# Fitting a nanobody to a Straboviridae internal head protein

How does a binder grip a surface where charged and greasy side chains lie side by side? This site, built mostly from strands and loops, mixes arginines and acids with valines and isoleucines. Covering its hydrocarbon can pay, but burying a charge without a partner costs energy.

The target is an internal head protein from Straboviridae, or possibly one domain of it: MKTFDEFLNESKDFSVEFQYRFSKYDEIEGYRAVIIGSKNENDVVDVIEAKDLKTILNSSKFKKFNISKAIVAKTEVNLNSKDIEKALKSTL

The starting nanobody is: QVQLVETGGGLVQAGGSLRLSCATSGFTSRIYFEGWYRQAPGKERELVASILNGRRTDYADSVKGRFTISRDNAKNTISLEMNSLKPDDTAVYYCNIGELGGSFKDNWGQGTQVTVSS

The two are predicted to dock like this:
């Protein structure tokens, strides 16, 4: 049975920073999601890579984190593939 | 821009050992991830060993117990000690790092060829 404090922590546990992954020929080949703990912005707790954003967002590894904040280049973005991709393209 | 230079590859007989080294420079932000990847002909590049946040090491199942990743912060080098090598370990090996909070471009070196003969 969850405590009230555990329930509250589940709603704001983690942030995620999204980044492009590049090939050796400077072409975009995929994405990286960097999972950051809510208690310490320097506390990277996991990294998830895939060829496309939807694979990351739909993966069980990603879904186990209760993401409260998504970031691209220090800017908060909505947690969906369209908005994340738009923000990533603006970094190019 | 991050620069990565892999060295230490070569031809070795099965059961042998090699130690790969990766010199890193040009990073401007906090490094949260260091990894060794490999790519065999006709296959996708795969992560074989990593260090997360300077603390947690992870290995692909195919190399657990045989490979050891380490970092030397004073020299900005990442090493991969490879023991009990098998022909299936034959590949070009690449190192890579991840930086936080950036508009940085992730980059790859030329890699170092490891060839394991039977």
């Amino acid at each position: 049975m969850k405590t009230f404090d555990e329930f509250l922590n589940e709603s704001k546990d983690f942030s995620v920073e999204f980044q492009y992954r590049f090939s050796k020929y400077d072409e975009i080949e995929g994405y990286r999601a960097v999972i950051i703990g809510s208690k310490n912005e320097n506390d990277v707790v996991d990294v998830i890579e895939a060829k496309d954003l939807k694979t990351i967002l739909n993966s069980s590894k990603f879904k186990k984190f209760n993401i409260s904040k998504a970031i691209v280049a220090k800017t908060e973005v909505n947690l969906n593939s369209k908005d994340i991709e738009k923000a990533l393209k603006s970094t190019l | 821009q991050v620069q990565l230079v892999e060295t230490g590859g070569g031809l070795v007989q099965a059961g042998g050992s090699l130690r790969l080294s990766c010199a890193t420079s040009g990073f401007t932000s906090r490094i949260y991830f260091e990894g060794w990847y490999r790519q065999a002909p006709g296959k996708e590049r795969e992560l074989v060993a990593s260090i997360l946040n300077g603390r947690r090491t992870d290995y692909a199942d195919s190399v657990k117990g045989r490979f050891t990743i380490s970092r030397d912060n004073a020299k900005n080098t990442i090493s991969l000690e490879m023991n009990s090598l098998k022909p299936d370990d034959t590949a070009v090996y690449y190192c890579n790092i991840g930086e936080l909070g950036g508009s940085f471009k992730d980059n790859w070196g030329q890699g170092t060829q490891v060839t394991v003969s039977s």

Residues are numbered sequentially along each chain, with no antibody numbering scheme. Every structure here is computed, and each mutation's effect is deduced from a model's assessment of the interface, never measured. Each candidate is made from the best design so far, called the parent, and compared with it.

## F33M + G101V

What happens when binder Phe33 in CDR1 becomes methionine and Gly101 in CDR3 becomes valine? Predicted affinity falls. In the parent, Phe33 rests against target Arg32, and the Gly101 backbone hydrogen-bonds to target Glu17. The candidate cannot be placed reliably, so its contacts are unknown and neither mutation can be singled out.

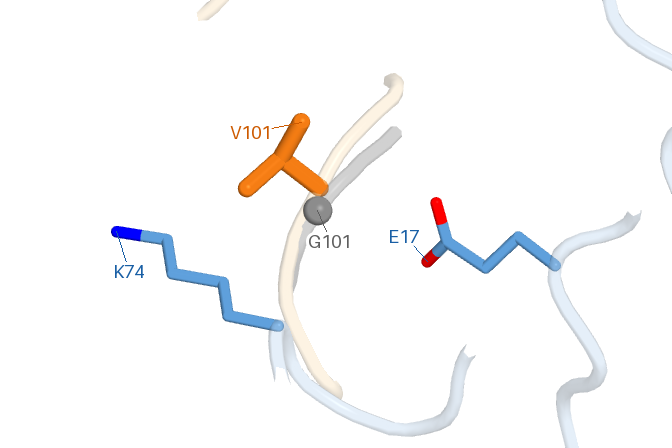
G101V near target Glu17 and Lys74, with the old side chain gray, the new one orange and target residues blue. Here and below, any dashes link polar atoms that lie close in one sampled model; the discussion ignores those that don't recur across predictions.

## R30L + Y32D

How does CDR1 fare with leucine at 30 and aspartate at 32? It is predicted to bind more weakly. Binder Arg30 had hydrogen-bonded to the backbone of target Asn42. Binder Tyr32 had hydrogen-bonded to target Gln19 and Arg32 while covering Val34, Val44 and Val47. No dependable pose emerges. A small acid may suit those valines poorly, though either mutation could be responsible.

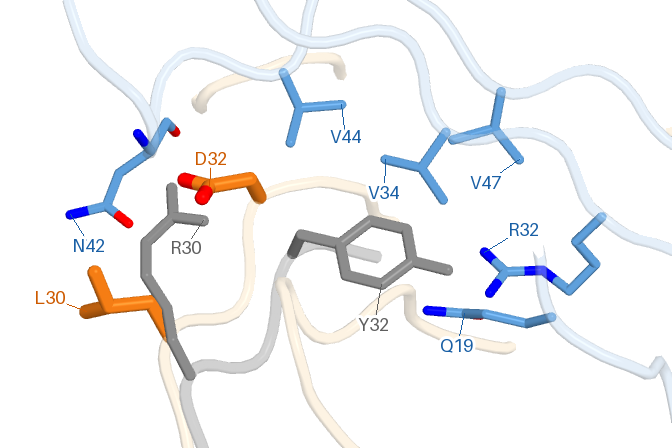
R30L + Y32D among target Gln19, Arg32, Val34, Asn42, Val44 and Val47.

## N53M

Can methionine stand in for binder Asn53 in CDR2? The swap is predicted to be tolerated. Methionine still lies against target Val44, although binder positions 53 and 30 both lose hydrogen bonds to the target's Asn42 backbone. Those bonds appear dispensable, and the parent stays.

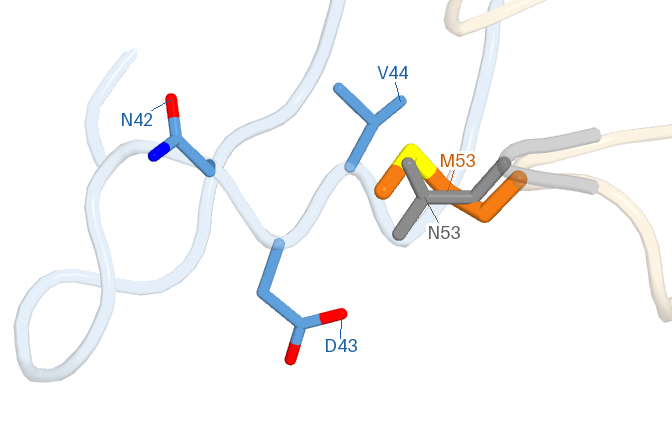
N53M beside target Asn42, Asp43 and Val44.

## Y32R + N96G

What about arginine at 32, with glycine at 96 in CDR3? Predicted binding hardly changes. The new arginine trades tyrosine's contacts for a hydrogen bond to the target's Asn42 backbone and contact with Asn42 and Val44. Binder Asn96 had only grazed target Arg21, and glycine makes no lasting contact.

Elsewhere, binder Arg30 lets go of target Asn42 and binder Arg56 loses its salt bridge to target Asp46, while contacts form with target Asp43, Val47 and Glu49. Gains and losses may cancel, and the parent is kept.

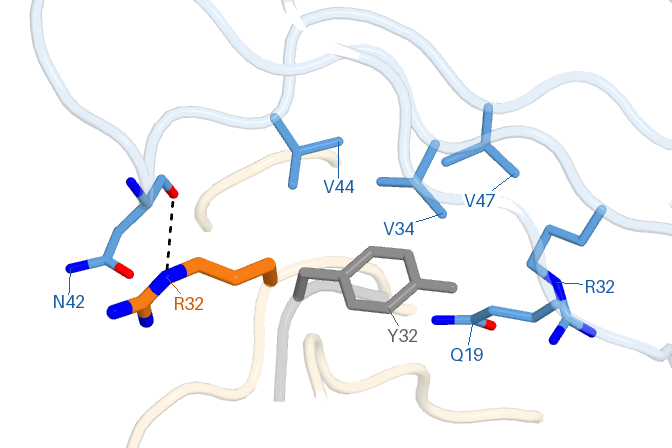
Y32R among target Gln19, Arg32, Val34, Asn42, Val44 and Val47.

## N96D + D106N

Does it matter where CDR3 carries an acid? Moving it from 106 to 96 is predicted to boost binding. Binder Asp106 had formed a salt bridge with target Arg21 and both touched and hydrogen-bonded to target Phe22. Asn106 instead bonds to Arg21 through its own backbone, and binder Trp108 gains contact with that arginine.

Asp96, meanwhile, forms salt bridges with both target Arg21 and Arg32. One carboxylate serving two positive charges is a plausible explanation, but neither mutation is tested alone. The pair is carried forward.

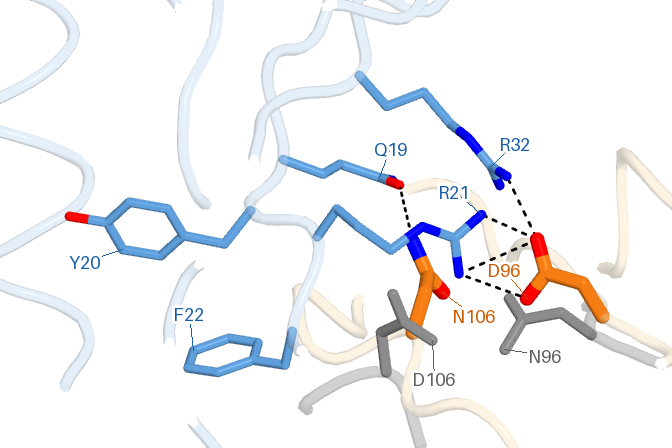
N96D + D106N near target Gln19, Tyr20, Arg21, Phe22 and Arg32.

## G98D + G101S

What if two CDR3 glycines acquire polar side chains? The result is predicted to be severely damaging. Binder Gly98 had brushed target Arg32, and Gly101 had made its backbone bond to target Glu17. With no trustworthy pose, contacts cannot explain the loss. Glycine fits tight spaces and unusual bends, which the loop may need at either position.

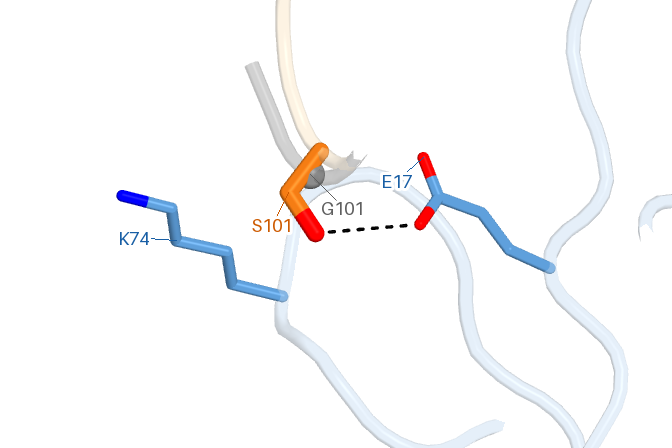
G101S near target Glu17 and Lys74.

## L100G

What follows from removing the side chain of binder Leu100 in CDR3? Predicted affinity drops. Leucine had leaned on target Val44, whereas glycine holds no stable contact. Binder Tyr32 also loses its hydrogen bonds to target Gln19 and Arg32, and new contacts with target Val47 and Lys51 evidently do not compensate. A side chain at 100 may help seat the neighboring loop.

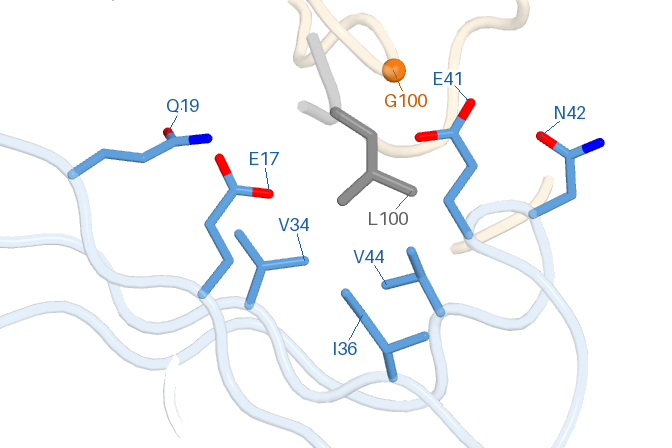
L100G near target Glu17, Gln19, Val34, Ile36, Glu41, Asn42 and Val44.

## N106L

How does leucine do in place of binder Asn106? This candidate is predicted to bind more weakly. The backbone hydrogen bond to target Arg21 disappears, leaving only a glancing touch on target Phe22. A purely hydrocarbon side chain may be ill suited to this largely polar neighborhood.

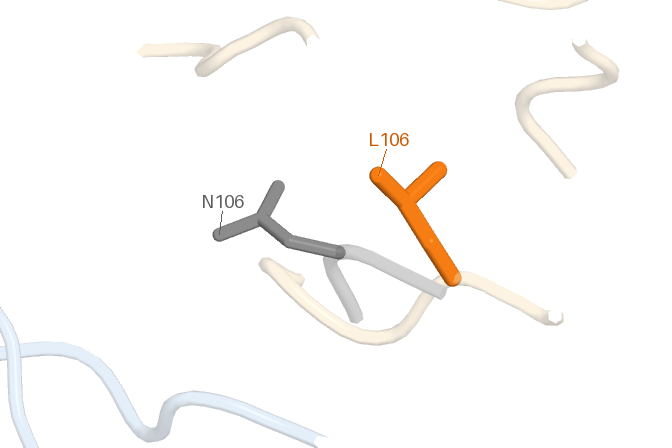
N106L, with the old binder superimposed on the new pose and no target residue near enough to draw.

## N106T

And threonine at the same position? Predicted affinity holds level, so Asn106 stays. Threonine only skims target Arg21 and Phe22, and binder Tyr32 loses some contact with target Gln19. The backbone bond is missing here too, so its loss alone cannot explain leucine's result. Small size or polarity may matter more.

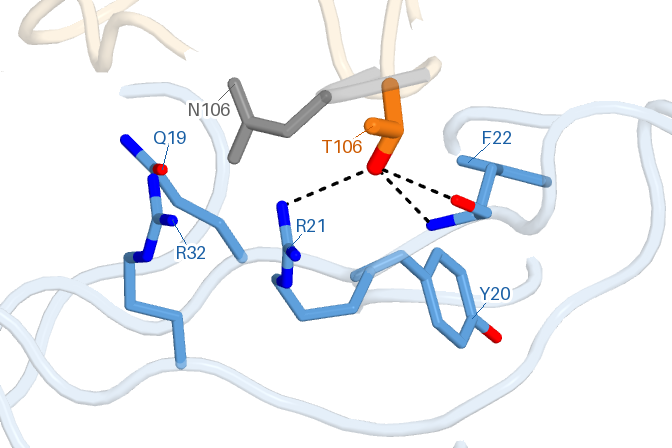
N106T near target Gln19, Tyr20, Arg21, Phe22 and Arg32.

## L52R

What does arginine do in place of binder Leu52 in CDR2? It is predicted to diminish binding. Leucine's contact with target Val44 gives way to a hydrogen bond to the Val45 backbone. Binder Asn53 gains contact with target Asp43, but binder Tyr32 disengages from target Gln19, and binder Phe33 from target Arg32. The new bond seems a poor trade for disturbing CDR1.

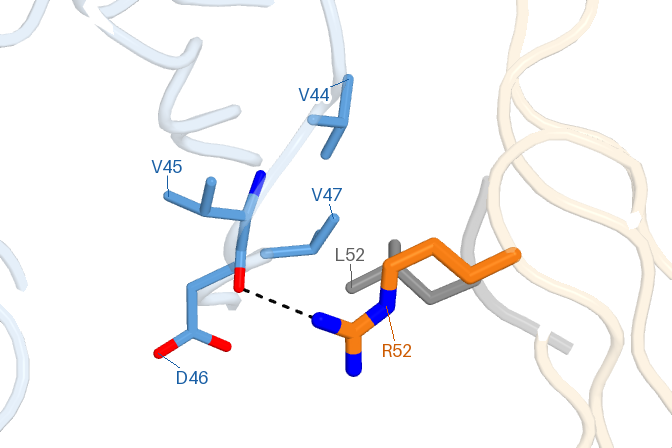
L52R beside target Val44, Val45, Asp46 and Val47.

## Y32L

Can leucine do the work of binder Tyr32? Predicted affinity falls sharply, and the model finds no convincing arrangement. Leucine could in principle cover the target's valines, but it cannot hydrogen-bond to target Gln19 and Arg32 as tyrosine does. Hydrophobicity alone appears insufficient.

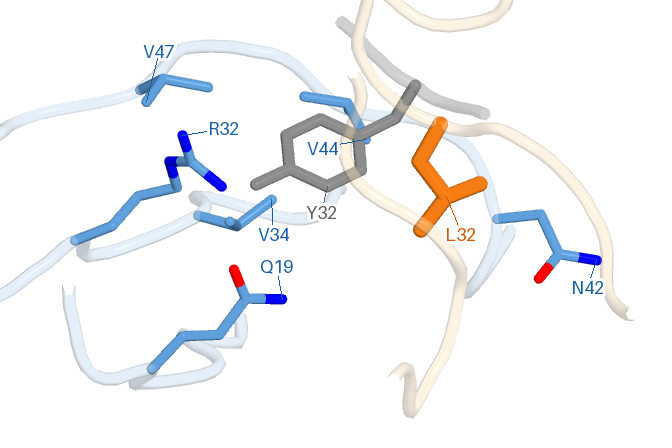
Y32L among target Gln19, Arg32, Val34, Asn42, Val44 and Val47.

## N53S

What if binder Asn53 shrinks to serine? The effect is predicted to be neutral, and the parent remains. In this parent, asparagine hydrogen-bonds to target Asp43 and touches Val44. Serine bonds to the Val44 backbone instead, while binder Phe33 slips off target Arg32. Together with methionine, this suggests a permissive position.

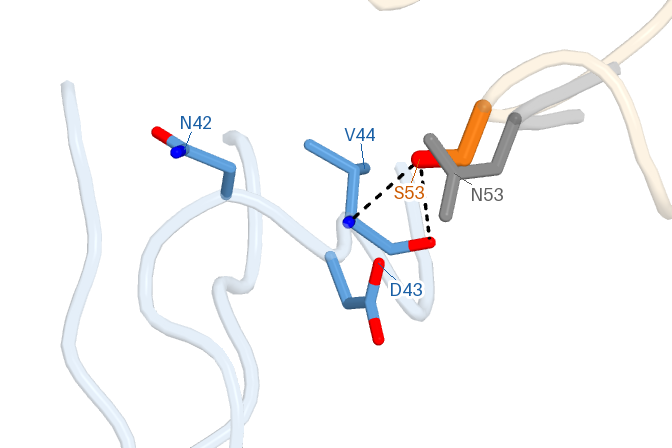
N53S beside target Asn42, Asp43 and Val44.

## L100R

How does arginine fare in place of binder Leu100? It is predicted to bind more tightly, and this candidate becomes the parent. Leucine had touched only target Val44. Arginine lies along target Glu17 and Ile36, forms a salt bridge with Glu17 and hydrogen-bonds to the Glu41 backbone. It probably suits this mixed patch because its stem offers hydrocarbon while its tip reaches polar partners.

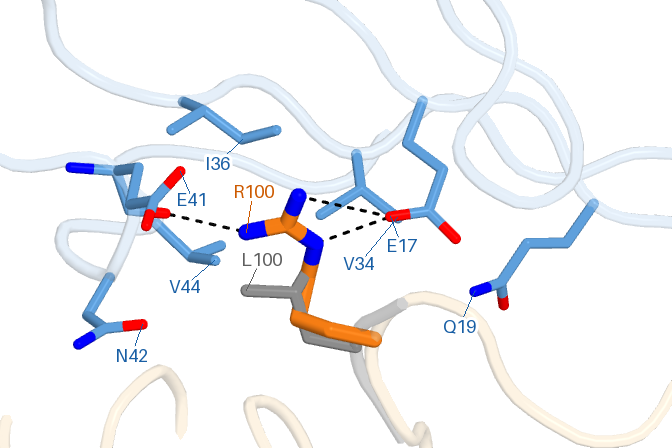
L100R near target Glu17, Gln19, Val34, Ile36, Glu41, Asn42 and Val44.

## Y32H

Is histidine, another ring, a match for binder Tyr32? The mutation is predicted to be strongly damaging. Histidine retains target Val34 and Val44 but loses Val47 and both hydrogen-bond partners, Gln19 and Arg32. Binder Phe33 picks up target Val47 and binder Tyr37 bonds to target Glu49, apparently to little avail. Reach may be the issue, since aspartate, leucine and histidine are all shorter than tyrosine or arginine.

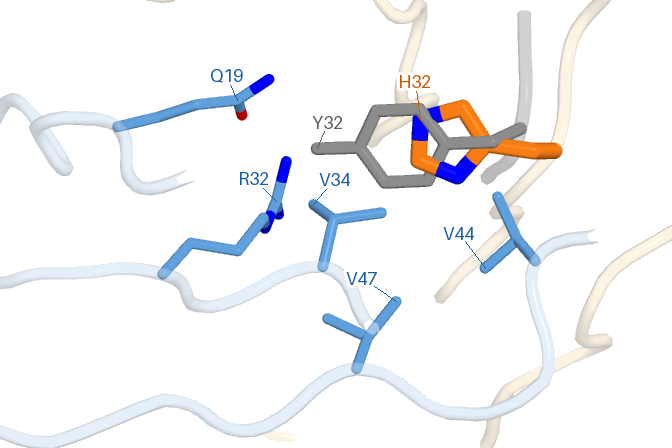
Y32H among target Gln19, Arg32, Val34, Val44 and Val47.

## R55K + F104L

What comes of lysine at 55 in CDR2 and leucine at 104 in CDR3? Predicted binding stays about the same, and neither is kept. Binder Arg55's salt bridge to target Asp43 vanishes. Leu104 preserves phenylalanine's contact with target Gln19 but gives up Ala73 and Thr91, while binder Tyr37 gains a hydrogen bond to target Glu49. The lost contacts may be minor, or offset by that gain.

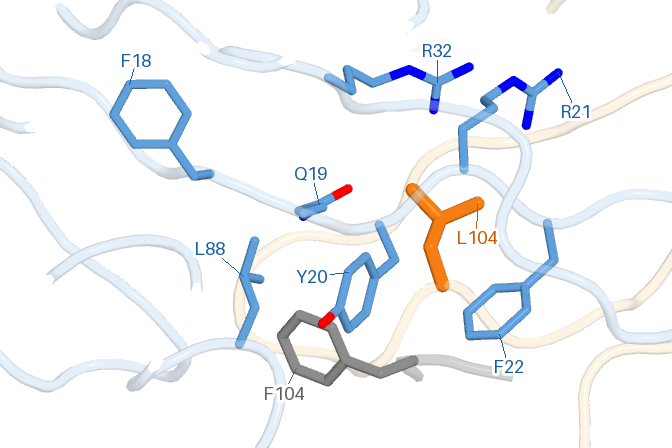
F104L near target Phe18, Gln19, Tyr20, Arg21, Phe22, Arg32 and Leu88.

## R30Y

What happens when tyrosine replaces binder Arg30 in CDR1? The mutation is predicted to be advantageous and is carried forward. Tyrosine keeps arginine's contact with target Asn42 without the hydrogen bond to its backbone, and binder Arg100 gains a hydrogen bond to Asn42. The ring may cover that residue while leaving its polar groups to Arg100, though the contacts do not establish this.

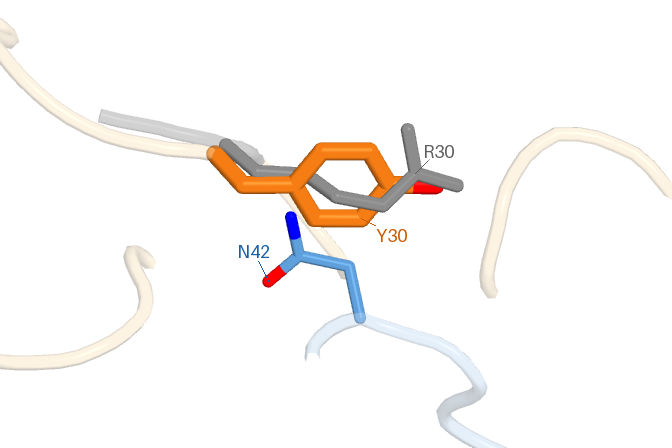
R30Y beside target Asn42.

## What this target wants

The best design combines R30Y + N96D + L100R + D106N. Its interface is modelled with confidence, and it is predicted to bind far more tightly than the starting nanobody.

Its sequence is: QVQLVETGGGLVQAGGSLRLSCATSGFTSYIYFEGWYRQAPGKERELVASILNGRRTDYADSVKGRFTISRDNAKNTISLEMNSLKPDDTAVYYCDIGERGGSFKNNWGQGTQVTVSS

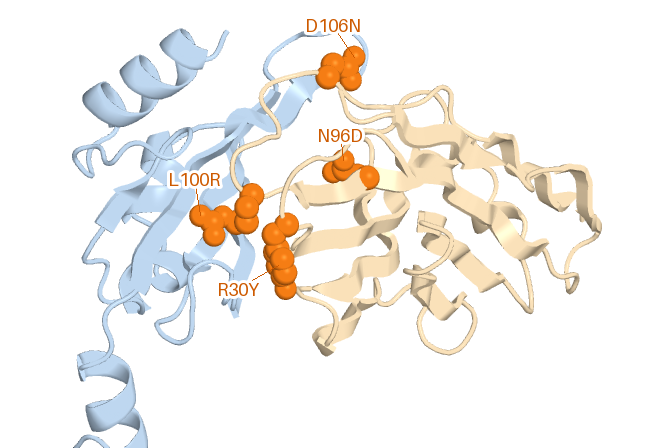
The final complex, with the target pale blue, the binder pale orange and side chains that differ from the start as orange spheres.

The predictions favor side chains that match both the greasy and the polar parts of this site. Binder Tyr32 covers target Val34, Val44 and Val47 while bonding to Gln19 and Arg32. Binder Arg100 spans target Ile36 and Glu17, and binder Tyr30 rests on target Asn42. An acid at binder position 96, introduced together with Asn106, pairs with target Arg21 and Arg32. Around this core, the binder's framework supplies salt bridges to target Glu29 and Lys51, and its Trp108 lies against target Ser23 and Lys24.

On the binder, the predictions also favor leucine over arginine at 52 and a small polar residue at 106, while 53 accepts varied side chains. They argue against shorter replacements for Tyr32, glycine at 100 and leucine at 106. Gly98 and Gly101 are best left alone, although the evidence for that comes only from paired mutations.